The target is a putative Se/S carrier protein-like domain-containing protein from Halanaerobiales, and the sequence used may be a single domain of it. Its site spans a helical face, the adjoining strands and a short stretch of loop.

Target sequence: MFEEEYKLIVFDSTHHSLTAEDILKDAGYKIMMVPVLPEISADCGIAIKLEKQVKTTKLLGKLNKKGIELAGLYQVLVEKKEKKIKRLD

The binder is a 115-residue nanobody, which starts as: QLQLVESGGGLVQAGGSMRLSCAASRNIINNIMGWHRQAPGKQRELVAKIFESKAHYADSVKGRFTISRDNTKNTVYLQMNSLKVEDTAVYYCAARVLGTPDYYWGQGTQVTVSS

Numbering runs sequentially along each chain and follows no antibody scheme. The target's helical face carries T14, H15, L18, T19, E21, D22 and K25, its loop K30 and I31, and its strands M32, M33, V34, P35 and I46. Nothing here is measured; all structures and effects on binding are predicted.

## Mutant 1: R96E/T100S

As far as binding the target goes, R96E/T100S is predicted to be beneficial relative to the starting design. In CDR3, R96 forms a salt bridge with target E21 but lies near the like charge of target K25. E96 reverses this arrangement, pairing with K25 while lying near E21, and also rests against target M33. Binder position 100 only grazes target M32 before and after. The contacts point to position 96, although this pair alone cannot separate the replacements. Both enter the running best.

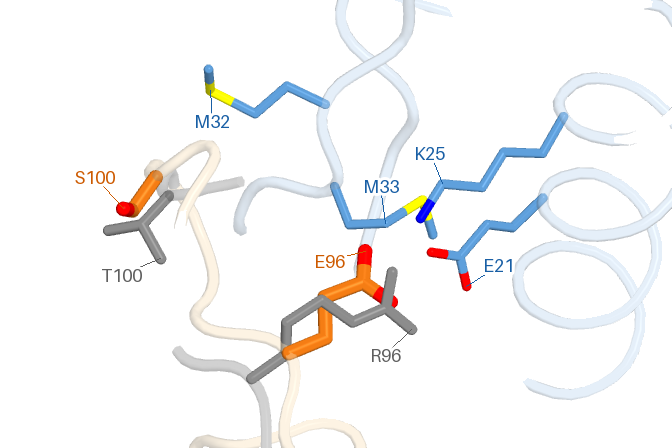
R96E/T100S with target E21, K25, M32 and M33, showing old side chains in gray, new ones in orange and target residues in blue. Here and below, any dashes link polar atoms that lie close in one sampled model; some don't hold up in repeat predictions, and the text doesn't count them.

## Mutant 2: I50W/K54L

Predicted affinity for I50W/K54L is compromised. In CDR2, I50 brushes target L18, whereas W50 makes no steady target contact. L54 lies against target T14, as the lysine does. Nearby, binder F51 loses its contact with T14, and binder A55 its backbone hydrogen bond to target H15. The bulky tryptophan may distort the loop, but either replacement could be responsible. Neither is kept.

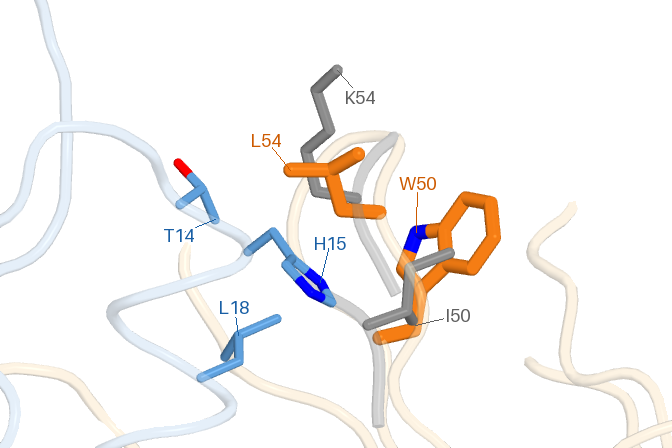
I50W/K54L with target T14, H15 and L18.

## Mutant 3: K49H

Were the binder to take on K49H, the predicted result would be a large loss of binding. K49 in CDR2 lies against target L18, hydrogen-bonds to its backbone and forms a salt bridge with target E21. With histidine, the binder cannot be placed reliably on the target. A shorter, mostly uncharged ring probably cannot reproduce the reach and charge of lysine. K49 stays.

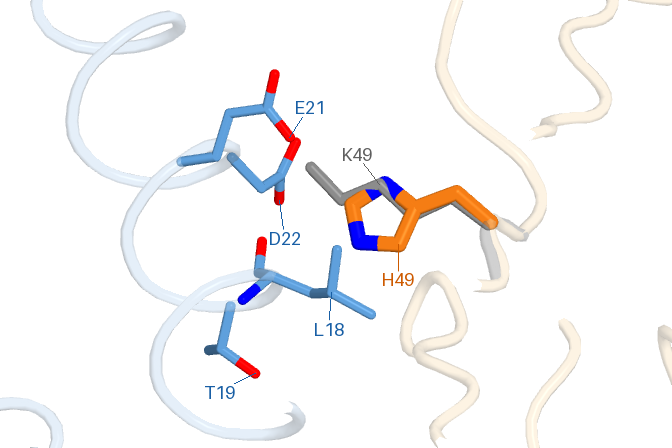
K49H laid onto the earlier design's pose, with target L18, T19, E21 and D22.

## Mutant 4: A55Q/S100M

In the prediction, A55Q/S100M seems binding-neutral. Binder position 55 keeps its hydrogen bond to target H15, which uses the backbone and so needs no particular side chain. M100, like serine, only skims target M32. Binder E96 loses its contact with target M33 at no evident cost. The running best is unchanged.

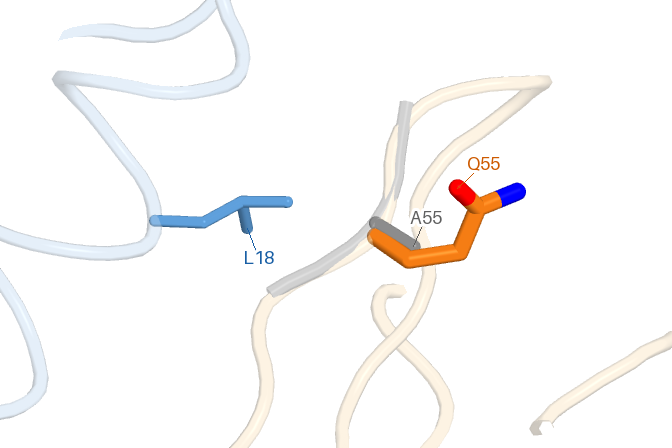
A55Q with target L18.

## Mutant 5: H56F/L98K

The expected effect of H56F/L98K is that binding gets much weaker. In the running best, H56 in CDR2 contacts target L18, T19 and D22 and hydrogen-bonds to T19, while L98 in CDR3 nestles among target M33, P35 and I46. The mutant has no dependable bound arrangement. Phenylalanine cannot make the side-chain hydrogen bond, and lysine brings a charge to a hydrophobic patch, so either or both may be to blame. Both are discarded.

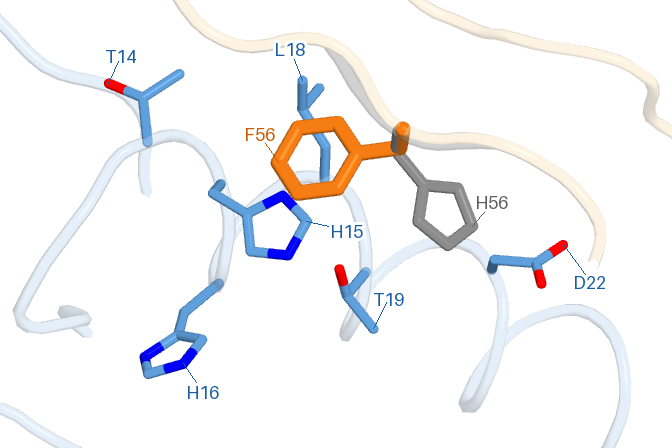
H56F laid onto the earlier design's pose, with target T14, H15, H16, L18, T19 and D22.

## Mutant 6: I32S

For binding to the target, I32S is predicted to be highly detrimental. Binder I32 in CDR1 touches both target L18 on the helix and target M33 on a strand. With serine, the binder's placement becomes uncertain. The small polar side chain presumably leaves a gap between these two hydrophobic residues. The isoleucine is retained.

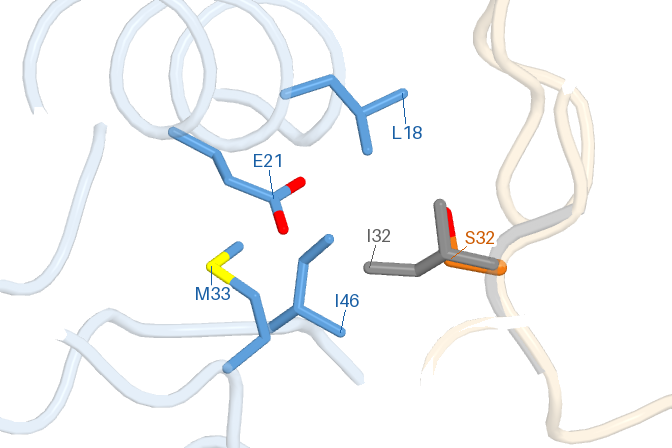
I32S laid onto the earlier design's pose, with target L18, E21, M33 and I46.

## Mutant 7: E96N

Computed affinity for E96N is compromised. N96 keeps the contact with target M33 and turns the like-charge approach to target E21 into a hydrogen bond, but gives up the salt bridge with target K25. Elsewhere, binder I32 reaches target I46, binder K49 pairs with target D22, and binder Y103 hydrogen-bonds to target E21. These gains do not compensate, which suggests that the charge pair with K25 matters more. E96 stays.

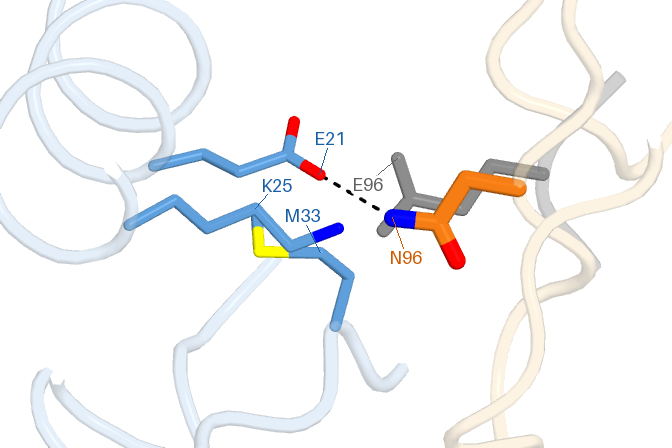
E96N with target E21, K25 and M33.

## Mutant 8: E96V

Were the binder to take on E96V, a loss of binding would be expected. Valine retains only the contact with target M33. Binder I32 again reaches target I46, and binder Y103 hydrogen-bonds to target E21 and leans on target K25. Polar and nonpolar neutral side chains thus both fall short, consistent with a preference for negative charge opposite K25. The replacement is dropped.

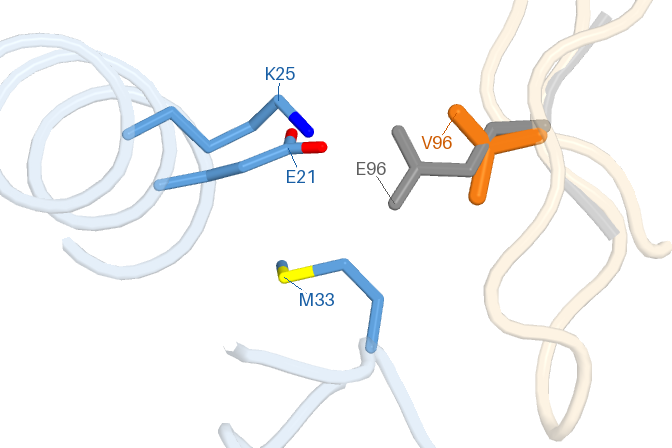
E96V with target E21, K25 and M33.

## Mutant 9: K54V

The predicted effect of K54V is that binding gets stronger. The lysine lies against target T14 alone, whereas valine meets both T14 and H15. A compact, branched side chain may fit this end of the helix more closely than a long, flexible one. The gain comes even though binder L46 loses contact with target D22 and binder A55 loses its backbone hydrogen bond to target H15. V54 joins the running best.

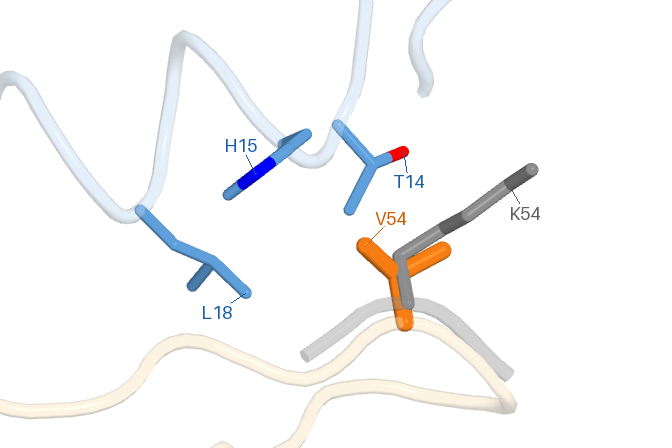
K54V with target T14, H15 and L18.

## Mutant 10: A55S/H56R

As far as modelled binding goes, A55S/H56R is neutral. Binder position 55 has only a glancing contact with target H15 either way. R56 preserves the histidine's contacts with target L18 and T19, including the hydrogen bond to T19, and adds packing and a salt bridge with target D22. The new charge pair brings no evident benefit, perhaps because ordering and desolvating arginine offsets it. Neither replacement is carried forward.

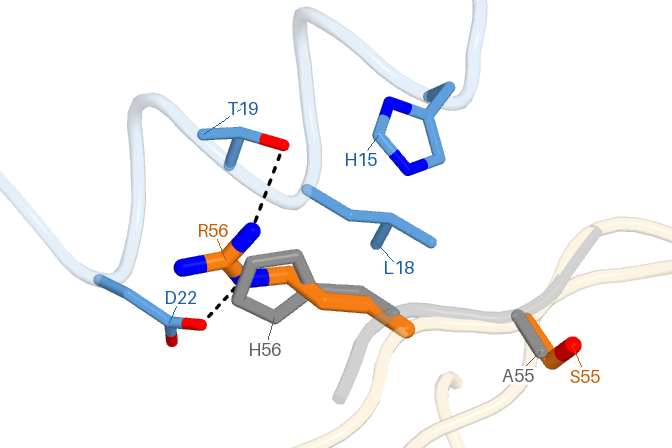
A55S/H56R with target H15, L18, T19 and D22.

## Mutant 11: F51Y

Predicted affinity for F51Y is essentially unaltered. Either ring at this CDR2 position sits against target T14, L18 and I46, and the added hydroxyl gains no hydrogen bond to the target. The shared aromatic surface appears to be what counts. The running best keeps F51.

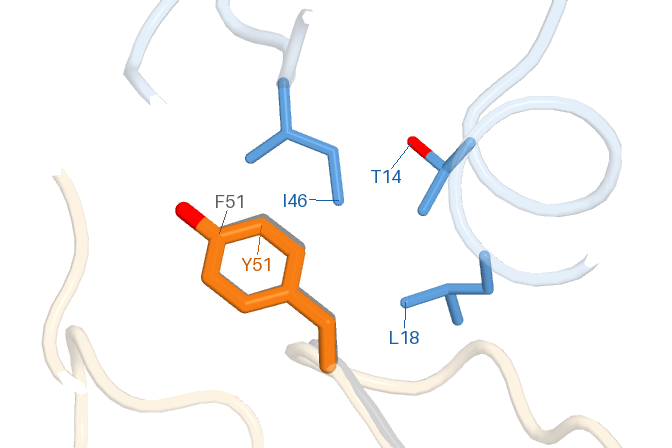
F51Y with target T14, L18 and I46.

## Mutant 12: H56R/E96R

Were the binder to adopt H56R/E96R, the computed result would be a loss of binding. R56 again forms a salt bridge with target D22. R96 pairs with target E21, but faces the like charge of target K25 and no longer contacts target M33. Binder I32 gains target I46, while binder F51 loses target L18. Since H56R is tolerated alongside A55S, the return to arginine at 96 is the likelier cause. Both replacements are set aside.

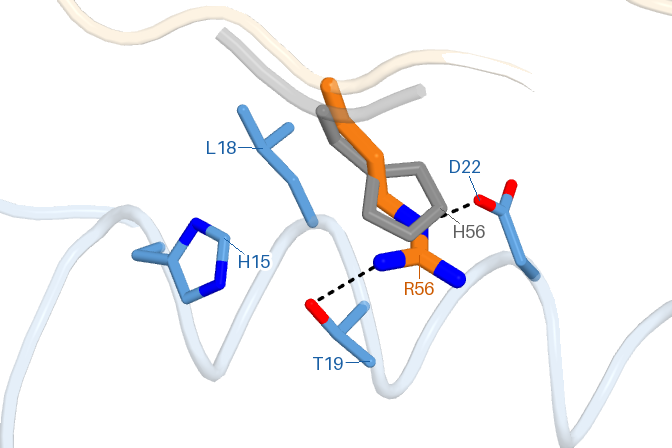
H56R with target H15, L18, T19 and D22.

## Mutant 13: K49Y

In the prediction, K49Y seems to hurt binding severely. No trustworthy complex emerges, so the new contacts are unknown. Tyrosine cannot replace the lysine's salt bridge with target E21, and its rigid ring may fit poorly where lysine reaches the backbone of target L18. The result echoes that for histidine, and K49 remains.

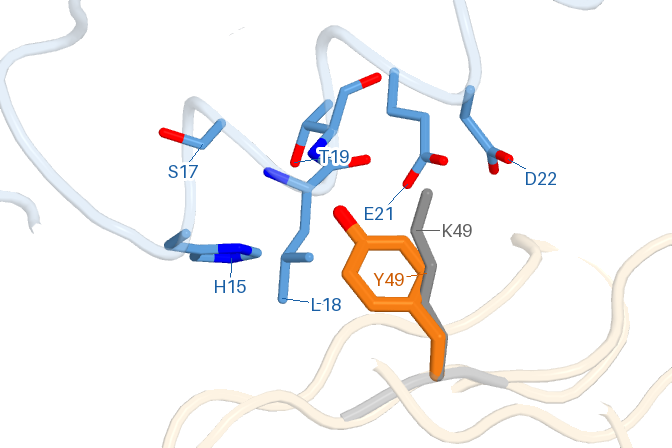
K49Y laid onto the earlier design's pose, with target H15, S17, L18, T19, E21 and D22.

## Mutant 14: K49Q/L98Q

The expected effect of K49Q/L98Q is that binding gets far weaker. The binder has no well-defined position on the target. Glutamine at 49 lacks the charge that pairs with target E21, and at 98 it would put a polar amide against target M33, P35 and I46. Either change could plausibly disrupt the interface, and their shares cannot be separated. Neither is kept.

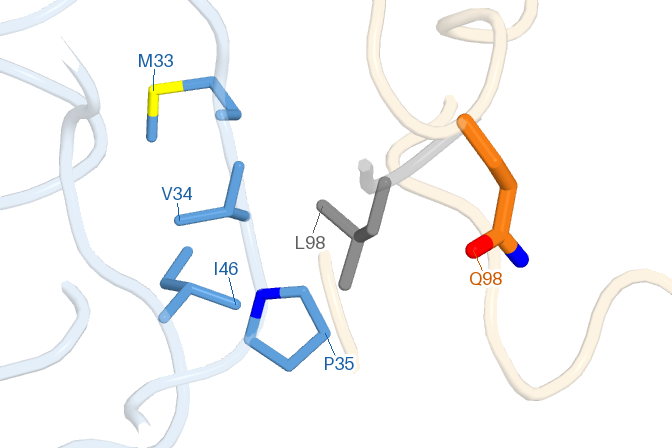
L98Q laid onto the earlier design's pose, with target M33, V34, P35 and I46.

## Mutant 15: S100L

With respect to binding the target, S100L is predicted to be neutral. Leucine only brushes target M32, as serine and methionine do, so extra hydrophobic bulk seems to find little use here. Binder E96 again loses its contact with target M33 without apparent penalty. S100 stays in the running best.

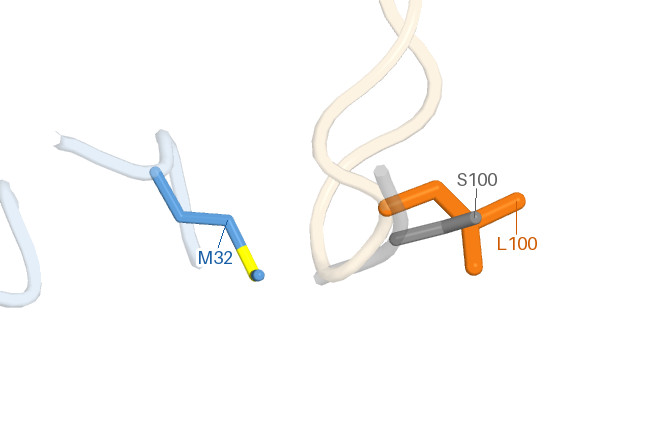
S100L with target M32.

## Mutant 16: V97P/P101W

Modelled affinity for V97P/P101W is improved. In CDR3, P101 contacts only target M32, whereas W101 spreads across target K30, I31 and M32. P97, like valine, makes marginal contact with target M33, and binder E96 loses its own contact with that residue. The broad indole plausibly extends the interface onto the target loop, while proline at 97 may stiffen CDR3, but neither is tested alone. Both are carried forward.

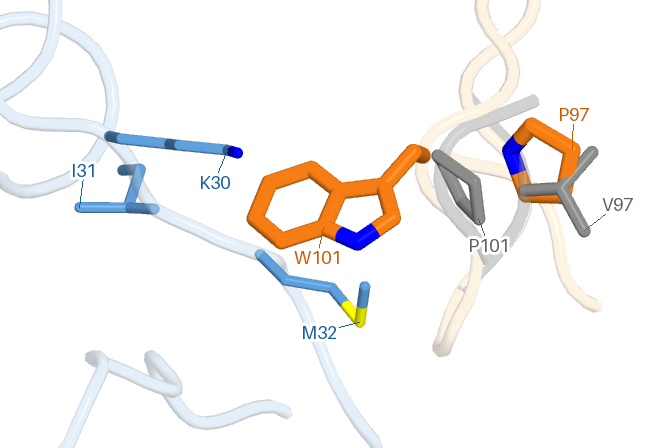
V97P/P101W with target K30, I31 and M32.

## The resulting design

The overall best is mutant 16, which carries K54V/R96E/V97P/T100S/P101W relative to the start. It is predicted to bind far better than the starting design, and its interface is modelled with confidence.

Final sequence: QLQLVESGGGLVQAGGSMRLSCAASRNIINNIMGWHRQAPGKQRELVAKIFESVAHYADSVKGRFTISRDNTKNTVYLQMNSLKVEDTAVYYCAAEPLGSWDYYWGQGTQVTVSS

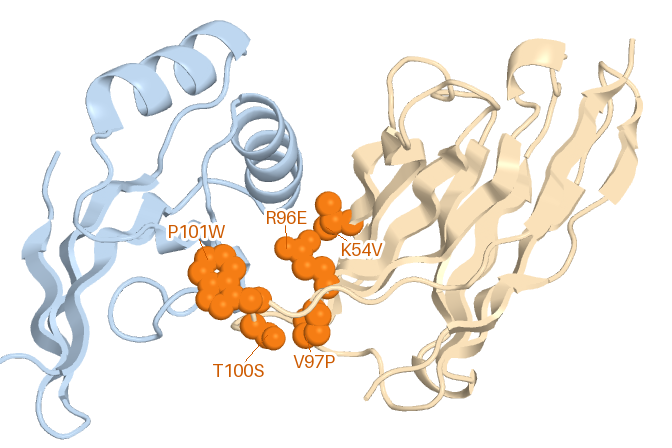
The whole final complex, with the target in pale blue, the binder in pale orange and side chains that differ from the start as orange spheres.

## What the target wants

The predictions favor a hydrophobic center, with binder I32 against target L18 and M33, an aromatic ring at binder 51 over target T14, L18 and I46, and binder L98 against target M33, V34, P35 and I46. Beside these, binder G99 makes a backbone-to-backbone hydrogen bond with target M33.

Along the helix, they favor complementary charges: lysine at binder 49 for target E21 (and D22 in the final complex), and glutamate at binder 96 for target K25. Binder 56 accepts histidine or arginine, both of which hydrogen-bond to target T19. At the edges, the predictions favor valine at binder 54 against target T14 and H15, and tryptophan at binder 101, together with proline at 97, for coverage of target K30 to M32.

The binder changes they disfavor are histidine or tyrosine at 49, serine at 32, and asparagine, valine or probably arginine at 96. Polar residues at 98 are also suspect, as are W50, F56 and Q49, though each appears only in a double mutant. Larger side chains at 55 and 100 offer no predicted gain.